Scientist: The target is a putative quinol monooxygenase from Pseudomonas.

Its sequence is: MAIECVNTIEIQLPACRSDVFAEYAQAHVLRLQRSPGCLDYVLARSSQVEHRWWLNGYWQSKALMESSFDGEAMAELLDDLIQNGATLSFGSFAPMAKAHGR

The starting minibinder is: SPDEIFKFLRKKIFNNEITFNTIEELEEMIDNLSPPELTEEFLNRLIGYLEQFQKMVGDKNPELREEIQELIEYAEEILEEL

This is the structural model for those sequences.
């Protein structure tokens, strides 16, 4: 169960939408977590920038991560975020070799 | 189909591949829709995605930003006729 790939979604929301986001975002996170190959999906609020959130997926393979981008769970999330005026930024990463987490 | 258009738009957002060719391909996909597919729901969703495109382009390519704006205004004109 090694993490082969990580994707990130940086979410900047208007102030009026940010507090409500945490409540409805949890349903999206649960649906994303059920995606084939998903080891975990984590929502985090920035402690440094107001109204900024990070959504991070951890995947068994790059292929399964990329398949999720075509899935209904991701489509529903993006539609909701765009409707709420979010500014989005996307990244994907491969983890470095583990040195200390054995 | 409208679903195909939104899948295309999401992939361009994921890959940060918003170029003049992206807009050209989008316009062709829209031209291939039948009139019943040009619903108020479709147009409002399209405008939302185009506004996200503008945010991602920012000030880096003013000509592309303006082309996206023209497409938004075109969609808004269709909405007013519905």
């Amino acid at each position: 169960m090694a993490i082969e790939c990580v994707n990130t979604i940086e979410i900047q929301l208007p102030a009026c939408r940010s507090d409500v986001f945490a409540e409805y975002a949890q349903a999206h996170v649960l649906r994303l977590q059920r995606s084939p190959g998903c080891l975990d999906y984590v929502l985090a609020r920035s402690s440094q920038v107001e109204h900024r959130w990070w959504l991070n997926g951890y995947w068994q393979s790059k292929a399964l991560m990329e398949s999720s981008f075509d899935g209904e769970a991701m489509a529903e999330l993006l539609d909701d975020l765009i409707q709420n005026g979010a500014t989005l930024s996307f990244g994907s990463f491969a983890p470095m070799a583990k040195a200390h987490g054995r | 189909s409208p679903d195909e258009i939104f899948k295309f738009l999401r992939k361009k957002i994921f890959n940060n591949e918003i170029t003049f060719n992206t807009i050209e391909e989008l316009e062709e996909m829209i031209d291939n829709l039948s009139p019943p597919e040009l619903t108020e729901e479709f147009l409002n969703r399209l405008i939302g995605y185009l506004e996200q495109f503008q945010k991602m382009v920012g000030d880096k390519n003013p000509e592309l930003r303006e082309e996206i704006q023209e497409l938004i205004e075109y969609a808004e004109e269709i909405l007013e006729e519905l």

Colleague: All structures and effects on binding here are predictions, not measurements, and may be mistaken.

Scientist: What does R45A do in the binder's third helix?

Colleague: The score hardly moves, so the starting design remains the reference. Alanine gives up the salt bridge from R45 to target D79. However, binder R10 now pairs with that aspartate, and binder K55 adds a hydrogen bond to target T87, which may make up the difference.

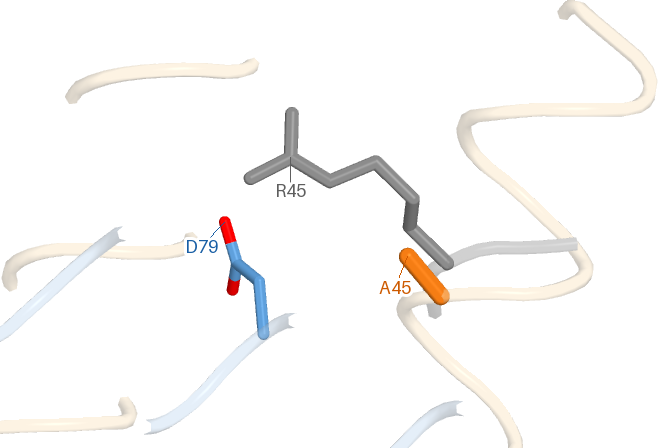
R45A beside target D79, with the old side chain gray, the new one orange and the target blue. Only one of the repeated predictions is pictured each time, with dashes for its possible hydrogen bonds; only those that persist from model to model count as bonds in the text.

Scientist: What about R45K, Q52L, K55W and M56T together, all in that helix?

Colleague: This mutant ranks about level, and we keep the reference. K45 preserves the salt bridge to target D79. L52 and W55 give up hydrogen bonds to the target backbone, with leucine resting against target I82 and L88 and tryptophan against T87. T56 loses methionine's faint touch on L88. Nonpolar contact may offset the missing hydrogen bonds.

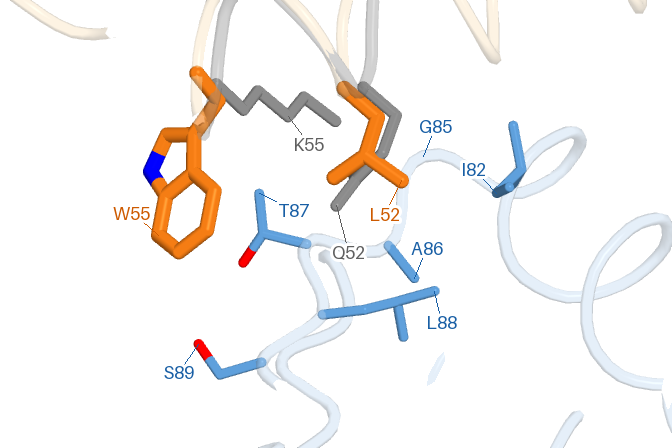
Q52L and K55W with target I82 and G85 through S89.

Scientist: Suppose we pair I18T, in a binder loop, with Q52H.

Colleague: That gives a predicted gain and becomes the reference. Neither residue at 18 makes steady contact. H52 trades glutamine's hydrogen bond to the target L88 backbone for broader packing across I82, T87 and L88. Elsewhere, binder R10 pairs with target D79, I13 reaches target L88, and N16 bonds to the target F90 backbone, while K55 loses some contact. The flat histidine ring plausibly suits this surface, but the two mutations share the credit.

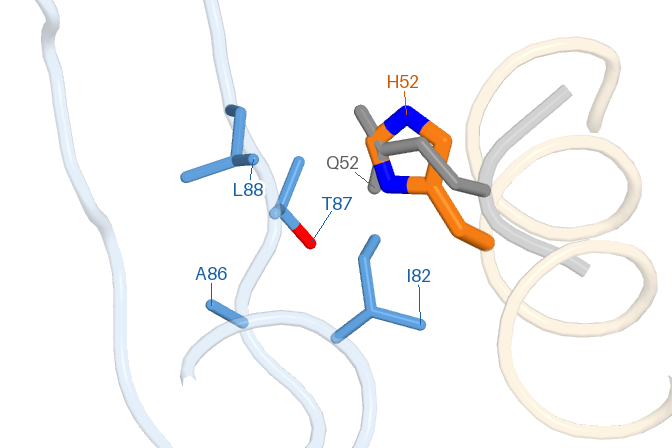
Q52H with target I82, A86, T87 and L88.

Scientist: How does F14W fare in the first helix?

Colleague: The modelled interface improves, so we carry W14 forward. Phenylalanine sits against the target's hydrophobic F69, M74, L78 and F90. Tryptophan keeps both aromatic partners and reaches target D70, but leaves M74 and L78. Binder K7 also forms a salt bridge with D70, while H52 slips off target T87. The larger ring may fit the aromatic side of this patch well, though the contacts are mixed.

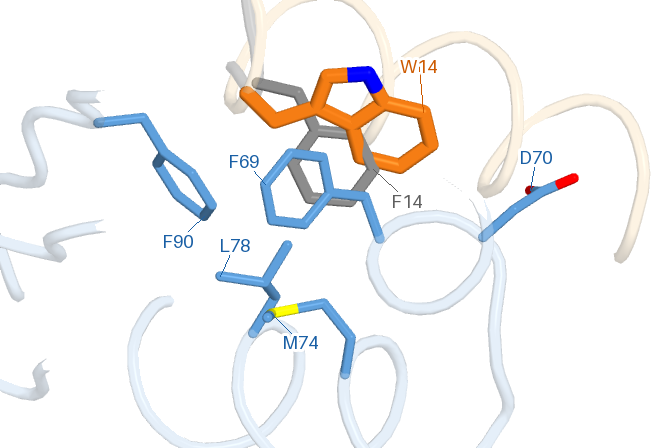
F14W among target F69, D70, M74, L78 and F90.

Scientist: And Y49M with H52K, back in the third helix?

Colleague: The predicted loss is large, and both are dropped. In the reference, Y49 hydrogen-bonds to target D79, and both rings lie against target I82. The mutant cannot be placed on the target with confidence, so its contacts are unknown. Replacing two rings with flexible chains may remove a shaped surface around I82, but neither mutation can be singled out.

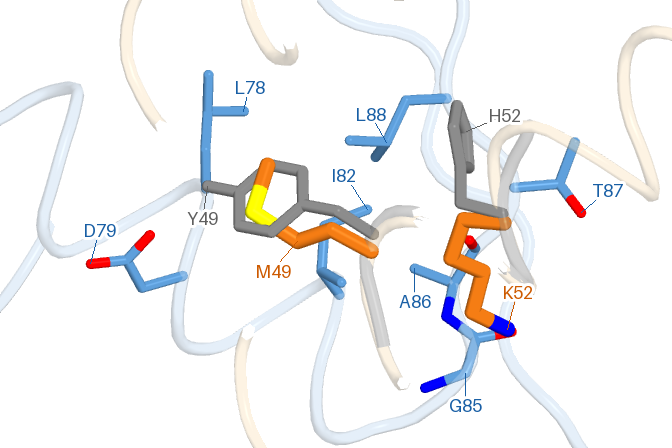
H52K and Y49M overlaid on the earlier design's pose, near target D79, I82 and L88.

Scientist: Take I13L in the first helix, plus N44Q, R45E and G48M in the third.

Colleague: That mutant is far inferior by the score, so the reference stands. L13 keeps target F90 but loses I82 and L88. Q44 loses a marginal contact with target Q83, whereas M48 settles against I82 and Q83. E45 replaces a salt bridge with a negative charge close to target D79, and binder K7 parts from target D70. Repulsion is a reasonable suspect, although thinner packing at 13 could also contribute.

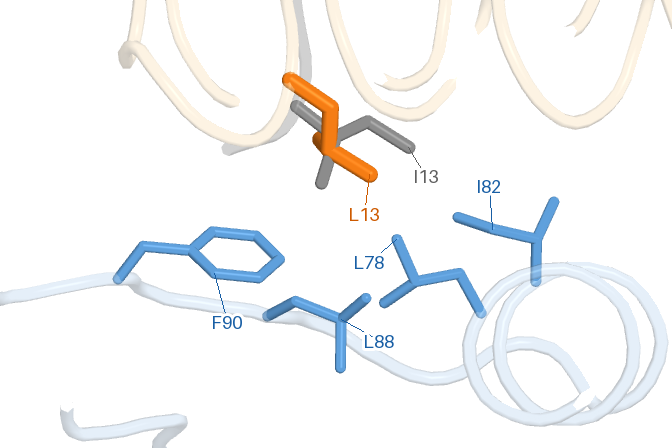
I13L with target L78, I82, L88 and F90.

Scientist: What happens with K55Q alone?

Colleague: There is no appreciable predicted change, and lysine stays. Its hydrogen bond to the backbone of target G85 disappears, and glutamine only grazes target A86 and T87. The binder K7 salt bridge goes too. Neither interaction seems essential.

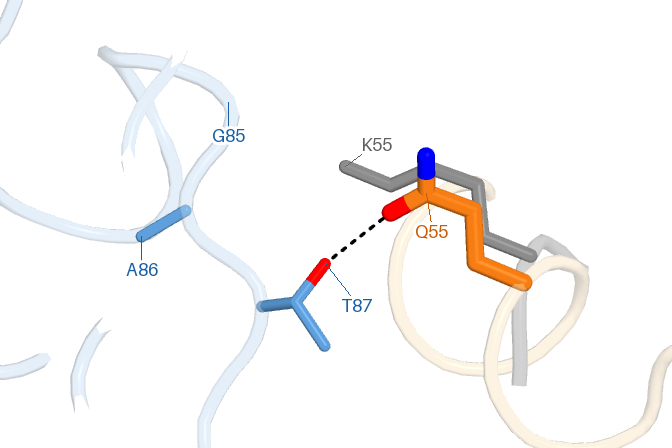
K55Q near target G85, A86 and T87.

Scientist: How about N16G, in the loop after the first helix?

Colleague: It ranks worse, so we retain asparagine. N16 lies against target F90 and hydrogen-bonds to its backbone, while glycine makes no lasting contact. Binder I13 also loses target I82 and L88, and the K7 salt bridge is absent. Removing the side chain and adding backbone flexibility may loosen this end of the interface.

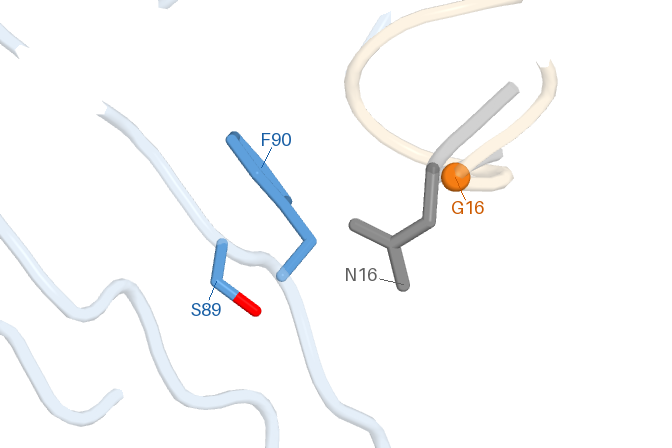
N16G beside target S89 and F90.

Scientist: Does F20E, in the second helix, make a difference?

Colleague: By the score it is a tie, and the reference is unchanged. Neither side chain engages the target. Binder H52 gains contact with target T87 and a hydrogen bond to the L88 backbone, while N16 stops packing against target F90 and K7 loses its salt bridge. These indirect shifts may cancel.

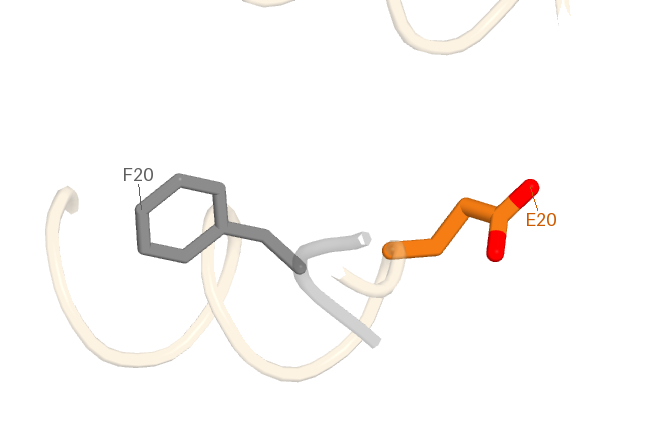
F20E, with no target residue close enough to show.

Scientist: What if position 55 changes by K55R?

Colleague: Arginine brings a predicted gain, making this the new reference. Where lysine bonds to the backbone of target G85, arginine bonds to the G85 and A86 backbone and to T87. Its broad guanidinium group offers several hydrogen-bond donors, which probably suits the oxygens along this loop and strand. Binder H52 also picks up target T87 and a bond to the L88 backbone. The improvement comes despite losing the K7 salt bridge.

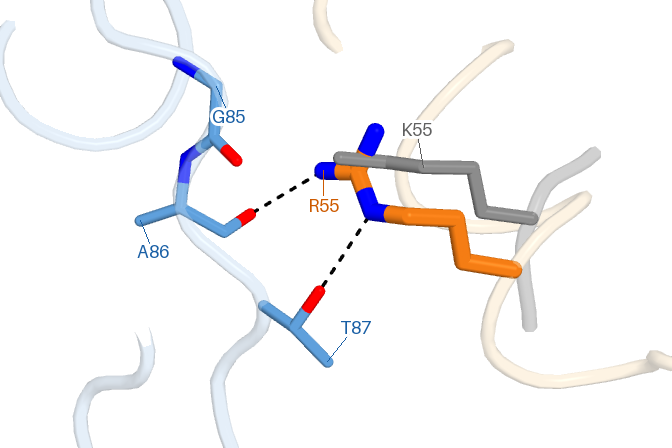
K55R with target G85, A86 and T87.

Scientist: Consider E4A and L9M in the first helix, with H52N and F53M in the third.

Colleague: The modelled interface deteriorates sharply, and none is kept. Positions 4, 9 and 53 have no steady target contact before or after. N52 still touches target L88, but loses I82, T87 and the backbone hydrogen bond. Binder R10 also leaves target D79, and I13 leaves I82 and L88. The smaller side chain at 52 is a plausible cause, though the other mutations could disturb the binder's own packing.

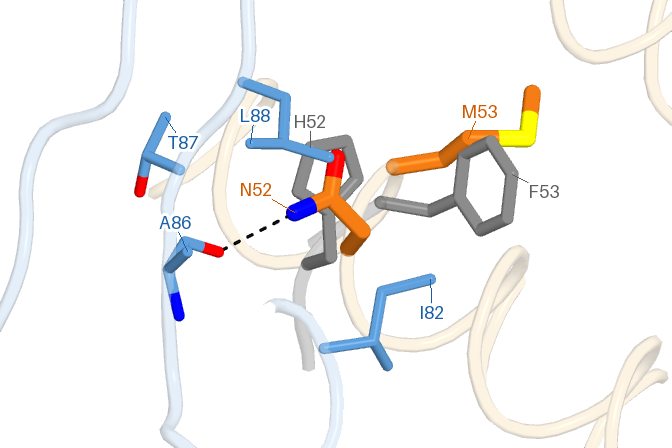
H52N and F53M with target I82, A86, T87 and L88.

Scientist: Returning to position 14, what does W14M do?

Colleague: It ranks much the same, so tryptophan stays in the reference. Methionine preserves the contacts with target F69 and F90 and adds L78. This patch apparently accepts a flexible hydrophobic chain as readily as a large ring.

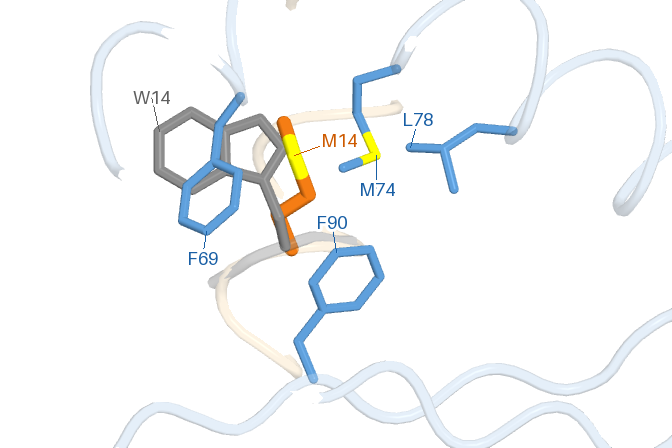
W14M among target F69, M74, L78 and F90.

Scientist: And F20A with L26V, both in the second helix?

Colleague: The prediction is essentially flat, and neither is adopted. Both positions stay clear of the interface. Binder R55 gains packing against target G85, while N16 loses its packing against target F90. As with F20E, changing this helix seems to matter little to the ranking.

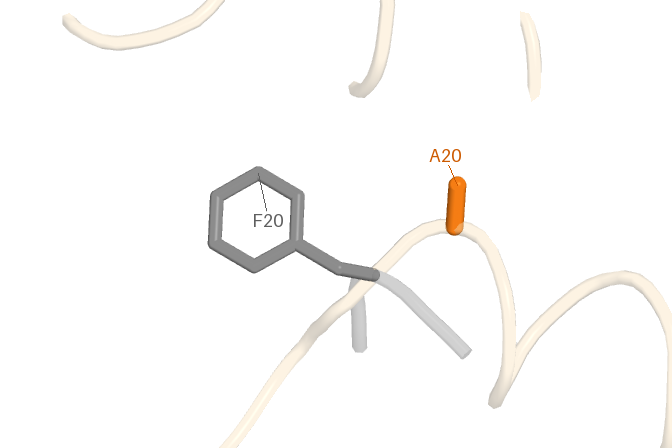
F20A, with no target residue near enough to draw.

Scientist: What comes of combining W14M, G48A, F53M and, in the binder's fourth helix, E70D?

Colleague: This mutant is superior by the score and takes over as the reference. M14 now spans target F69, M74, L78 and F90. Glycine at 48 only brushes target I82, whereas alanine's methyl group fits against I82 and Q83. Binder positions 53 and 70 make no steady target contact either way. Meanwhile, I13 loses target I82 and L88, and N16 loses its backbone hydrogen bond. W14M alone is neutral, so the gain seems to need something from the others. Alanine could fill a small gap and steady the helix, but it is never tested alone.

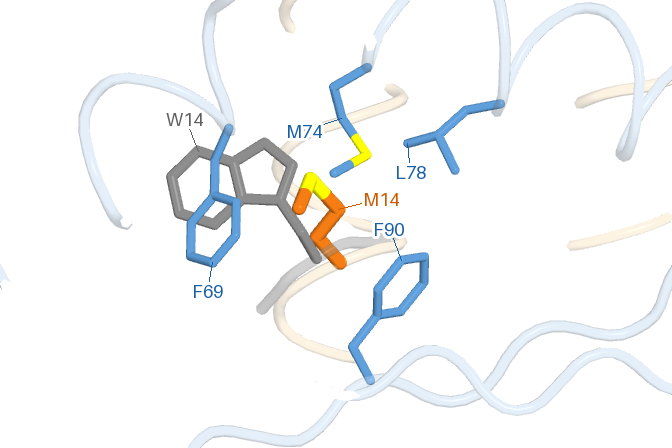
W14M with target F69, M74, L78 and F90.

Scientist: What is the effect of R55A?

Colleague: A predicted loss, so arginine remains. Alanine cannot make its hydrogen bonds to target G85, A86 and T87. Binder H52 switches its backbone bond from target L88 to A86, apparently without compensating. Together with K55R, this suggests that arginine's reach and donors are useful here.

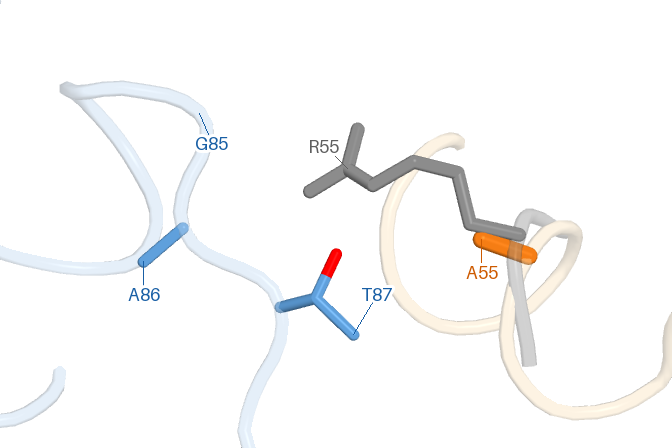
R55A near target G85, A86 and T87.

Scientist: And Y49R, in the third helix?

Colleague: It ranks far worse and is set aside. Tyrosine hydrogen-bonds to target D79 and leans on I82. Arginine still touches I82 and forms a salt bridge with D79, as binder R45 now does too, while R10 loses its own. The contacts alone don't explain so large a drop. Positive charges may crowd the aspartate, or the rigid ring may matter for the fit.

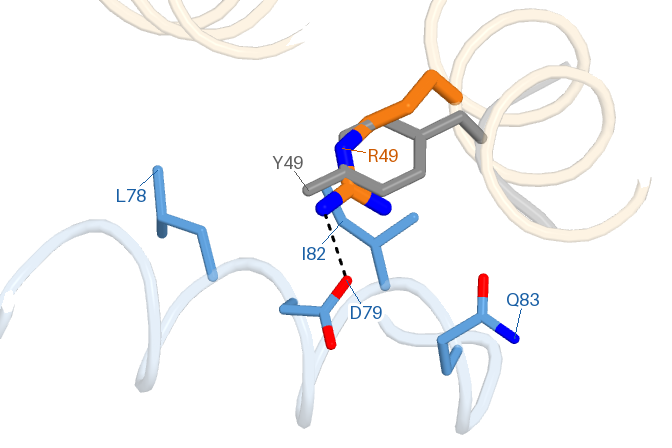
Y49R with target L78, D79, I82 and Q83.

Scientist: Which design comes out best overall?

Colleague: The one carrying F14M, I18T, G48A, Q52H, F53M, K55R and E70D relative to the start. It ranks far better than the starting design, and its interface is predicted with confidence.

Its sequence is: SPDEIFKFLRKKIMNNETTFNTIEELEEMIDNLSPPELTEEFLNRLIAYLEHMQRMVGDKNPELREEIQDLIEYAEEILEEL

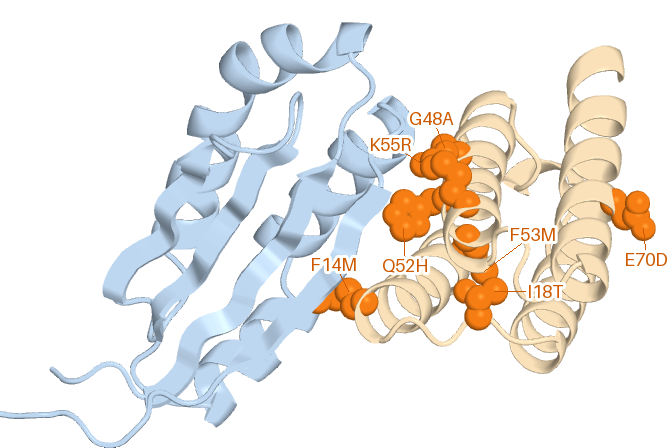
The final complex, with the target pale blue, the binder pale orange and side chains that differ from the start as orange spheres.

Scientist: So what does this target want from a binder?

Colleague: The predictions favor an interface carried by the binder's first and third helices. Position 14 suits a sizeable hydrophobic side chain, methionine or tryptophan, against the target patch of F69, M74, L78 and F90. R10 lies along target A75 and L78 and pairs with D79. In the adjoining loop, asparagine at 16 is preferred to glycine, although its hydrogen bond does not persist in the best design.

On the third helix, the favored arrangement surrounds target I82 with a small alanine at 48, a tyrosine at 49 that also hydrogen-bonds to D79, and a histidine at 52 that reaches the L88 backbone. The evidence for 48 and 52 comes from combined mutations. Arginine at 55 is favored on its own, supplying hydrogen bonds to target G85, A86 and T87.

The predictions argue against alanine at 55 and against replacing Y49, even with a residue that offers a salt bridge. More tentatively, they discourage lysine or asparagine at 52 and a negative charge at 45, next to target D79, although that position tolerates a neutral alanine.